The starting design was an 86-residue helical minibinder that lay against its target, a DUF2267 domain-containing protein from Alphaproteobacteria, using its second and third helices. The structures and binding outcomes described here all came from computation, and none was measured.

Target sequence: MSTGLAVFDTTVQETNTWLKLIEQRLPPCDRGDAYSALRGVLHVLRDHLPQEAVLSLSAQLPMLVRGFVLEGWRPADNAPRIRDPEAFIEAVGRKLPDRFPREPMGAVEAVFQVLAEQVDRDEVDKIAGHLPAPLRTLWPAPGAASA

Starting design: GRRRRRALAREMRELAEEVQEAAERGDPESDEKALEFFVRFFSAADKYLQVVGPEDEEDLAEFGELVEVADEAFRRWLRRRRRRRR

The predicted pose of the binder on its target:
């Protein structure tokens, strides 16, 4: 198998791992719904994080996930940080399909938990610092549950 | 289909050269152009994967090689850019 095929297989496997983890946290969502949740939450983060934070996060995403995070992104047009937790959840809801089986808050929780598991802790902590304070509790604390 | 996939692969080939060159430049003025090329490259890669079928191993091998090149360039560019910014 060529190096290029191994890279392709790896990004597909990594992406499927992320989607499976999200799916497990969002019954009755299927894999397609998990994809929608991941895409929607990451697009809201992308649009409301500083450009440096978006780029640093994207470097730690599976290649396929990085691709759809950066697709359509206009870095010069990034909006200010969302300070209101309900506004953040509503923004995610607008990115989800009309037939999404769960509430937008569920999508946010599932994706944040998977990000906290899969991305370096220092990077997760930096992203959390740009979120409305009540949403920071959705990220597991270092070494202990934040519940 | 295959025709769209080949067009995306051509775009990725062209952008791979641009992103490698951008990653090697050291000045802040080039960072805006570099960002544009990286965004376009990874956007094209995402669209490619949306239309790829399993039937053509040669196309998938080239895709993987281009993505690896761009990923290495992207990581190197980010490290240099972060050192220039605070």
């Amino acid at each position: 198998m060529s190096t290029g095929l191994a890279v392709f297989d790896t990004t597909v496997q990594e992406t499927n791992t992320w989607l499976k983890l999200i799916e497990q946290r969002l019954p009755p969502c299927d894999r397609g719904d998990a994809y929608s949740a991941l895409r929607g939450v990451l697009h809201v983060l992308r649009d409301h994080l500083p450009q440096e934070a978006v780029l640093s996060l994207s470097a730690q995403l599976p290649m396929l996930v990085r691709g759809f995070v950066l697709e359509g992104w206009r870095p010069a047009d990034n909006a200010p940080r969302i300070r209101d937790p309900e506004a953040f959840i509503e923004a995610v809801g607008r990115k989800l399909p009309d037939r999404f089986p769960r509430e937008p808050m569920g999508a946010v929780e599932a994706v944040f938990q998977v990000l906290a598991e899969q991305v370096d802790r220092d990077e997760v902590d930096k992203i959390a610092g740009h979120l409305p304070a009540p949403l920071r509790t959705l990220w597991p604390a270092p070494g202990a549950a934040s519940a | 289909g295959r025709r769209r996939r080949r067009a995306l692969a051509r775009e990725m080939r062209e952008l791979a050269e641009e992103v490698q060159e951008a990653a090697e430049r050291g000045d802040p003025e080039s960072d805006e152009k570099a960002l544009e090329f990286f965004v376009r490259f990874f956007s094209a890669a995402d669209k490619y994967l949306q239309v790829v079928g399993p039937e053509d191993e040669e196309d998938l091998a080239e895709f993987g090689e281009l993505v690896e090149v761009a990923d290495e360039a992207f990581r190197r560019w980010l490290r240099r850019r972060r050192r220039r910014r605070r």

The middle of the interface was largely hydrophobic. Binder Phe42 rested on target Met63, Arg66 and Leu70, and binder Phe74 on target Leu55, Ala59 and Arg66. To one side, the binder's Leu49, Leu60 and Phe63 gathered around the target's Phe8. To the other, its Leu35, Trp77 and Leu78 surrounded the target's Leu55. Salt bridges joined binder Asp71 to target Arg66, and binder Arg81 and Arg85 to target Glu52.

Each trial made one or more replacements in the reference, meaning the best design up to that point.

## Trial 1: R85K

R85K left predicted binding essentially unchanged. Arg85, at the tail of the binder's third helix, had leaned on target Glu52 and formed a salt bridge with it. Lysine kept the positive charge but only grazed that glutamate. The bridge therefore seemed dispensable, perhaps because binder Arg81 also paired with Glu52. The starting design remained the reference.

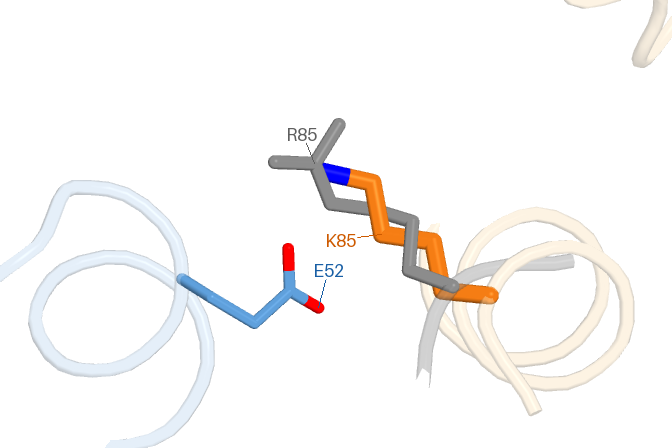
R85K beside target Glu52, with the old side chain in gray, the new one in orange and the target in blue. Throughout, dashed lines are the polar contacts of just the one model drawn; only those that persist from model to model count as bonds in the text.

## Trial 2: L60M + D71I + R75K + L78V

This combination was predicted to diminish binding sharply and was discarded. All four positions lay on the binder's third helix. Leu60 had touched target Phe8, Asp71 had met target Met63 and paired with Arg66, Arg75 had hydrogen-bonded to the backbone of target Ala59, and Leu78 had rested on target Leu55.

The variant could not be placed reliably on the target, so its contacts were unknown. Isoleucine cannot form a salt bridge and valine has less reach than leucine, but no single replacement could be blamed.

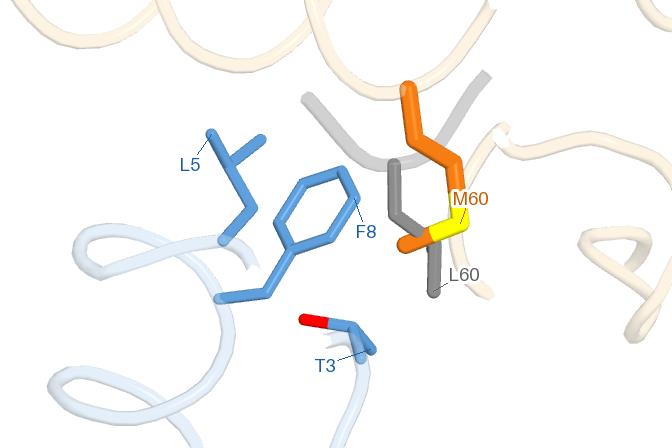
L60M with target Thr3, Leu5 and Phe8.

## Trial 3: L49V

L49V was predicted to boost binding, and it became the reference. On the binder's second helix, valine touched the same target residues as leucine had, Phe8 and Leu64. Elsewhere, binder Leu35 moved from target Leu55 toward Trp73, binder Val39 moved from target Trp73 to Leu70, and binder Asp46 came near the like-charged target Glu71.

A shorter hydrophobic side chain may have let the helix settle differently, although the contacts alone did not explain the gain.

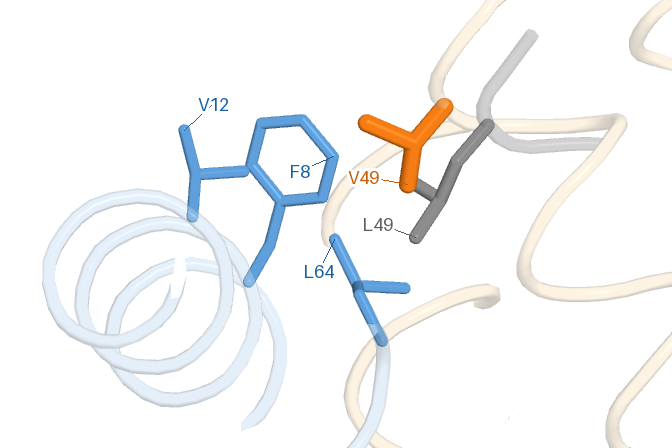
L49V with target Phe8, Val12 and Leu64.

## Trial 4: F42L

A large drop in predicted binding followed F42L, and phenylalanine was kept. In the starting design, this ring on the binder's second helix had spanned target Met63, Arg66 and Leu70. With leucine, no dependable binding pose emerged. Leucine is also hydrophobic, but it is smaller and lacks a flat face, which suggested that this central site needed the size or shape of the ring.

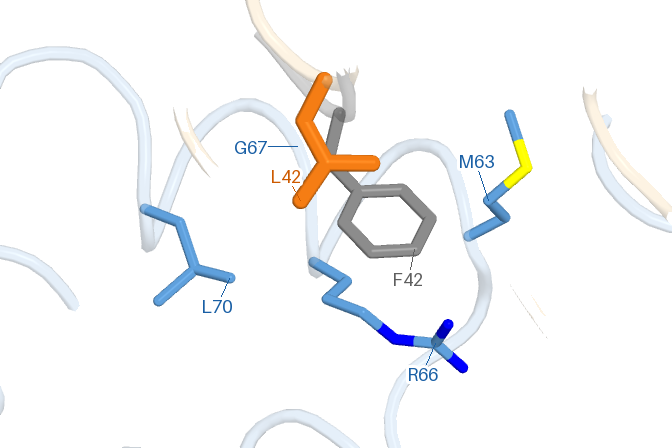
F42L with target Met63, Arg66, Gly67 and Leu70.

## Trial 5: F74M

F74M was predicted to diminish binding greatly, so the reference stood. Phe74, on the binder's third helix, had nestled among target Leu55, Ser58, Ala59 and Arg66, and the methionine variant had no trustworthy placement. A rigid aromatic ring can cover small residues such as serine and alanine while lying against an arginine side chain. A slim, flexible methionine was probably a poor substitute for that broad surface.

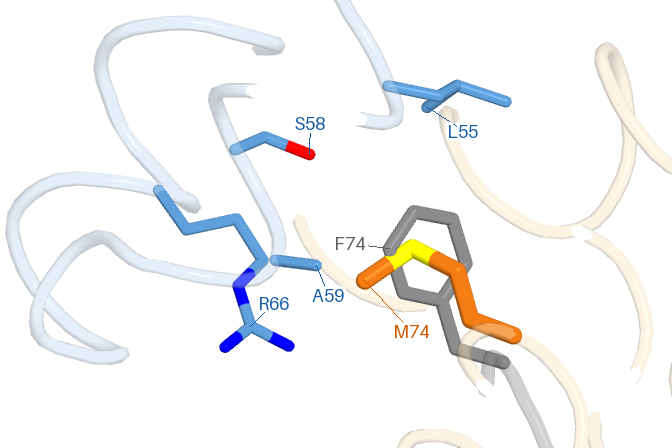
F74M with target Leu55, Ser58, Ala59 and Arg66.

## Trial 6: R75M

With R75M, predicted binding held about level, and the replacement was not adopted. Binder Arg75 had donated a hydrogen bond to the backbone of target Ala59 while sitting near the similarly positive target Arg66. Methionine simply rested against Ala59. Losing the hydrogen bond may have been offset by losing the repulsion, or neither may have mattered much.

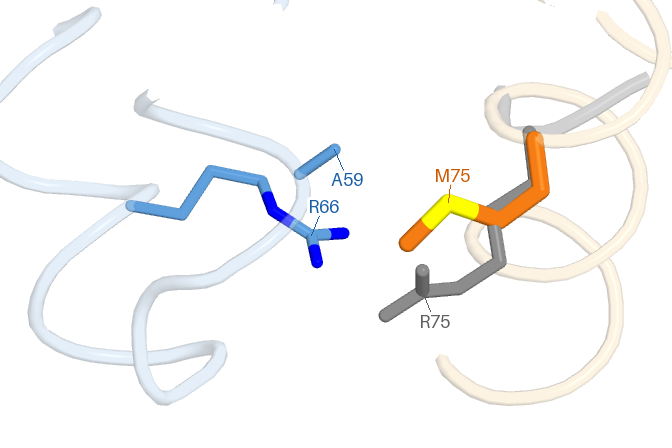
R75M with target Ala59 and Arg66.

## Trial 7: F63W

F63W was predicted to boost binding substantially and joined L49V in the reference. Phe63, on the binder's third helix, had reached only target Phe8. Tryptophan kept that contact and extended to target Thr11 and Leu64. Meanwhile, binder Leu35 returned from target Trp73 to Leu55, and binder Val39 from target Leu70 to Trp73.

The likely explanation was that the larger indole ring filled space that phenylalanine had left open, burying more nonpolar surface between two target helices.

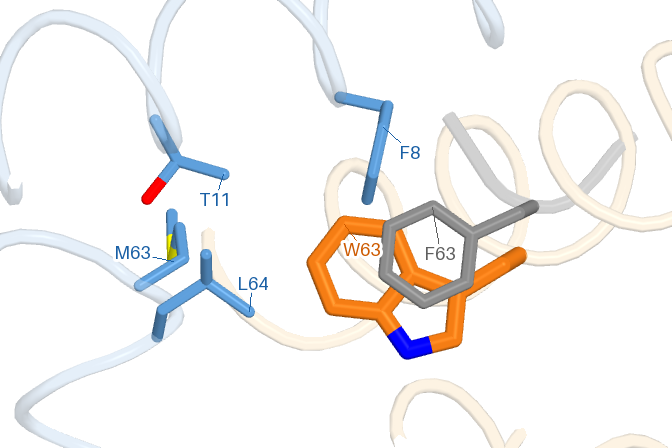
F63W with target Phe8, Thr11, Met63 and Leu64.

## Trial 8: R82E

The charge reversal R82E made little difference to predicted binding and was not retained. In the reference, binder Arg82 had formed a salt bridge with target Glu52 and a hydrogen bond with target Ser56. Glutamate made no lasting contact with the target. As with Arg85, polar links at this end of the helix appeared to be worth little, possibly because water competes well for exposed charged groups.

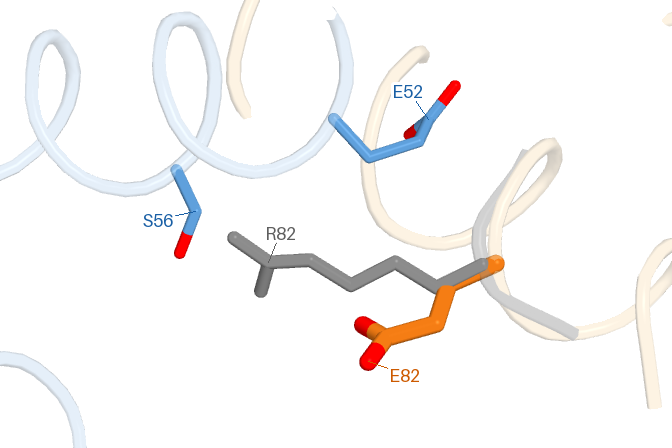
R82E with target Glu52 and Ser56.

## Trial 9: S43T

Predicted binding stayed much the same with S43T. Serine and threonine both lay against Glu71, in a target loop facing the binder's second helix. Threonine's extra methyl group was accommodated but found no new partner, and the reference kept its serine.

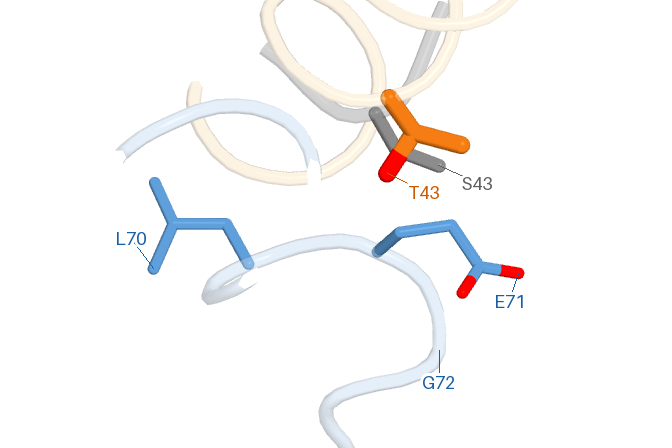
S43T with target Leu70, Glu71 and Gly72.

## Trial 10: F74A

F74A was predicted to diminish binding severely and was dropped. Alanine kept none of the ring's contacts with target Leu55, Ser58, Ala59 and Arg66, and a new contact between binder Leu35 and target Gln51 did not compensate. Since both a flexible chain and a lone methyl group had fared badly here, the aromatic ring looked like an anchor of the interface.

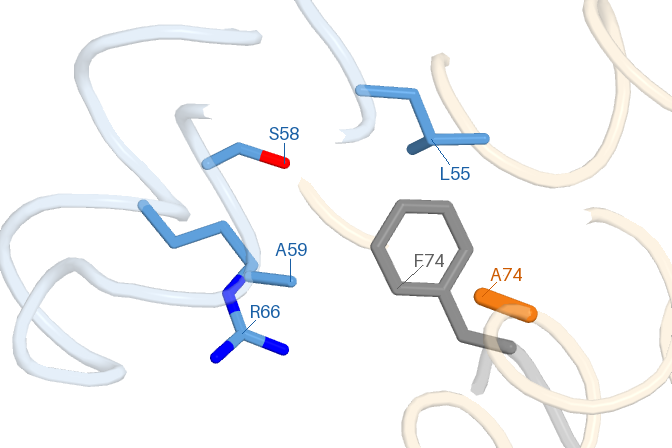
F74A with target Leu55, Ser58, Ala59 and Arg66.

## Trial 11: D46S

D46S had no appreciable effect on predicted binding, leaving the reference as it was. Asp46, on the binder's second helix, had touched target Gly67 and Phe68, whereas serine touched only Gly67. Binder Ala61 also lost contact with target Leu5. The carboxylate had not been part of a salt bridge with the target, which may be why a small neutral residue served equally well.

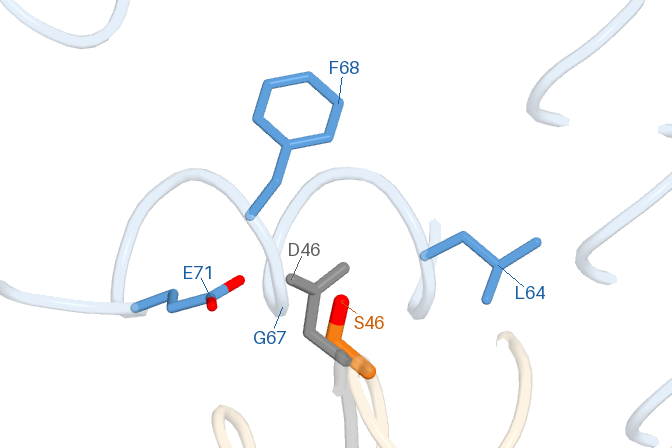
D46S with target Leu64, Gly67, Phe68 and Glu71.

## Trial 12: G64E + E68D + D71Y + R75K

Together, these replacements were predicted to diminish binding steeply, and none was kept. On the binder's third helix, Gly64 had brushed target Gly4 and Val7, and Glu68 had leaned on Val7. Binder Asp71 had contacted target Met63 and Arg66, and binder Arg75 the backbone of target Ala59.

The variant had no credible pose. Glutamate might have crowded the target where glycine had fitted, and tyrosine could not preserve the salt bridge to Arg66. This set shared the loss of Asp71 and the R75K replacement with trial 2, but neither change was tested alone.

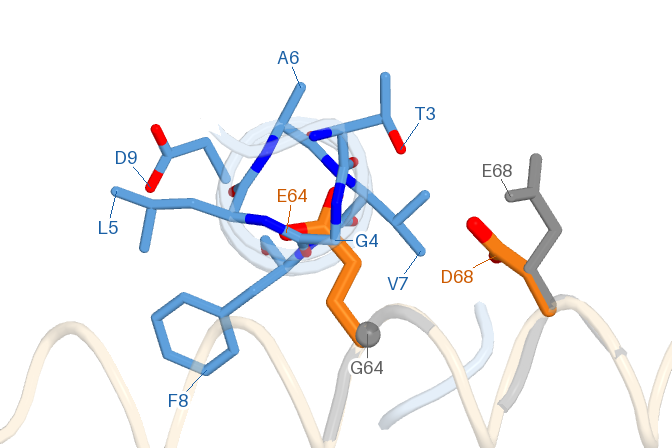
G64E and E68D, with the variant laid onto the earlier design's pose, beside target residues Thr3 through Asp9.

## Trial 13: L35I

L35I was roughly neutral for predicted binding and was not carried forward from this trial. Leu35, early in the binder's second helix, had touched target Leu55 and Pro75. Isoleucine, which branches closer to the backbone, kept only Leu55. The proline contact thus seemed to contribute little.

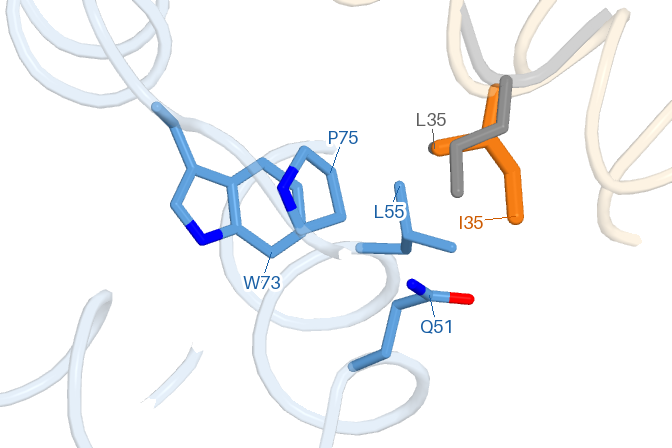
L35I with target Gln51, Leu55, Trp73 and Pro75.

## Trial 14: L35Y + D46H + E57L + W63M

This set was predicted to diminish binding markedly, and the reference was unchanged. Binder Tyr35 added target Trp73 to the leucine's contacts. Binder His46 kept target Gly67 and Phe68 and hydrogen-bonded to the backbone of Leu64. Binder Leu57 lay on target Leu5, as the glutamate had. Binder Met63 kept target Phe8 but lost Thr11 and Leu64.

Elsewhere, the binder's Val39, Tyr48 and Val67 gained the target's Leu70, Phe8 and Val7, respectively, while binder Ala61 left target Leu5 and binder Asp71 left target Met63. Given trial 7, removing the tryptophan was a plausible cause, though it was not isolated. The new contacts did not make this a better design.

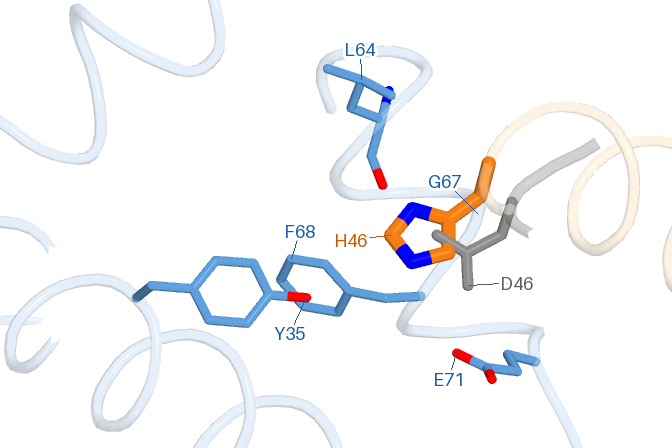
D46H with target Tyr35, Leu64, Gly67, Phe68 and Glu71.

## Trial 15: E32Q + L35I + D46A + V67A

These four replacements were predicted to boost binding, and all entered the reference. Binder residue 32 had no persistent target contact as either glutamate or glutamine. Binder Ile35 kept target Leu55 but lost Pro75, binder Ala46 kept target Gly67 but lost Phe68, and binder Ala67 still touched target Met63. In addition, binder Val39 picked up target Leu70, and binder Phe42 regained target Met63.

Smaller side chains may have let the helices seat more snugly, and removing negative charge near target Glu71 may have helped. However, L35I and D46S had each been neutral alone, so the credit belonged to the combination.

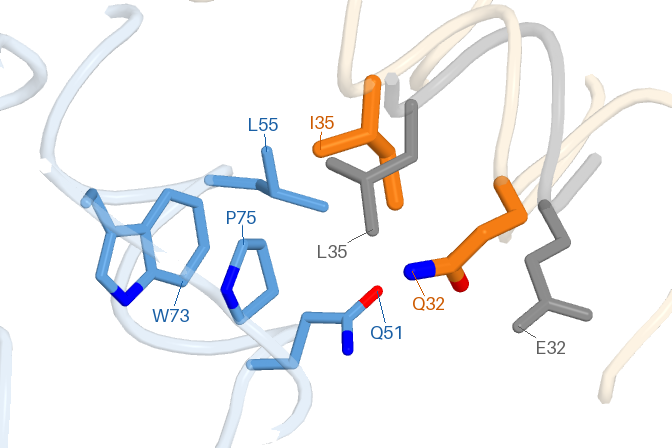
L35I and E32Q with target Gln51, Leu55, Trp73 and Pro75.

## Trial 16: S43T

Made in the updated reference, S43T again left predicted binding about where it was. Binder Thr43 rested on target Glu71 just as the serine had, so the nearby replacements had apparently created no use for the extra methyl group. Serine stayed.

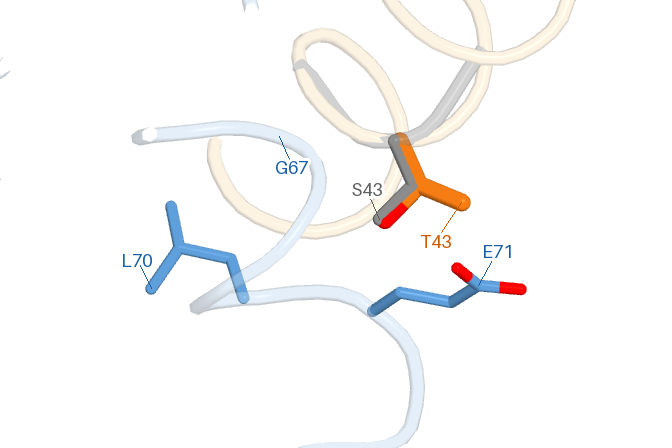
S43T with target Gly67, Leu70 and Glu71.

## The overall best design

The best design came from trial 15 and carried E32Q + L35I + D46A + L49V + F63W + V67A. It was predicted to bind far better than the start, with a confidently modelled interface. That interface also included a salt bridge from binder Lys47 to target Glu71 and a hydrogen bond from binder Gln50 to target Tyr35.

Final design: GRRRRRALAREMRELAEEVQEAAERGDPESDQKAIEFFVRFFSAAAKYVQVVGPEDEEDLAEWGELAEVADEAFRRWLRRRRRRRR

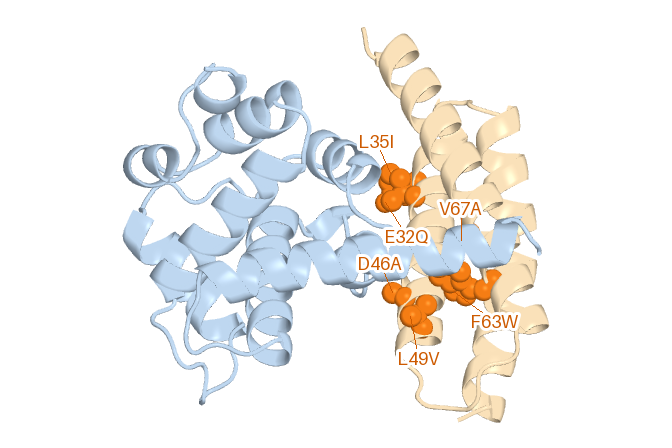
The whole final complex, with the target in pale blue, the binder in pale orange and the side chains that differ from the start as orange spheres.

## What this target wants from a binder

The predictions favored three aromatic anchors on the binder: Phe42 against target Met63, Arg66 and Leu70; Phe74 against target Leu55, Ser58, Ala59 and Arg66; and Trp63 against target Phe8, Thr11 and Leu64. Nonaromatic replacements of Phe42 or Phe74 were the clearest thing to avoid, even hydrophobic ones, while tryptophan at position 63 gave the only large gain.

Around those anchors, the predictions favored compact side chains: valine at binder position 49 and, as part of a combination, alanine at 46 and 67. Leucine and isoleucine both suited position 35, as did serine and threonine at 43. The binder's arginines at 75, 82 and 85 could each be replaced with little predicted effect. Keeping binder Asp71 opposite target Arg66 looked prudent, as did leaving Gly64 small, although the evidence for both came only from variants with several replacements.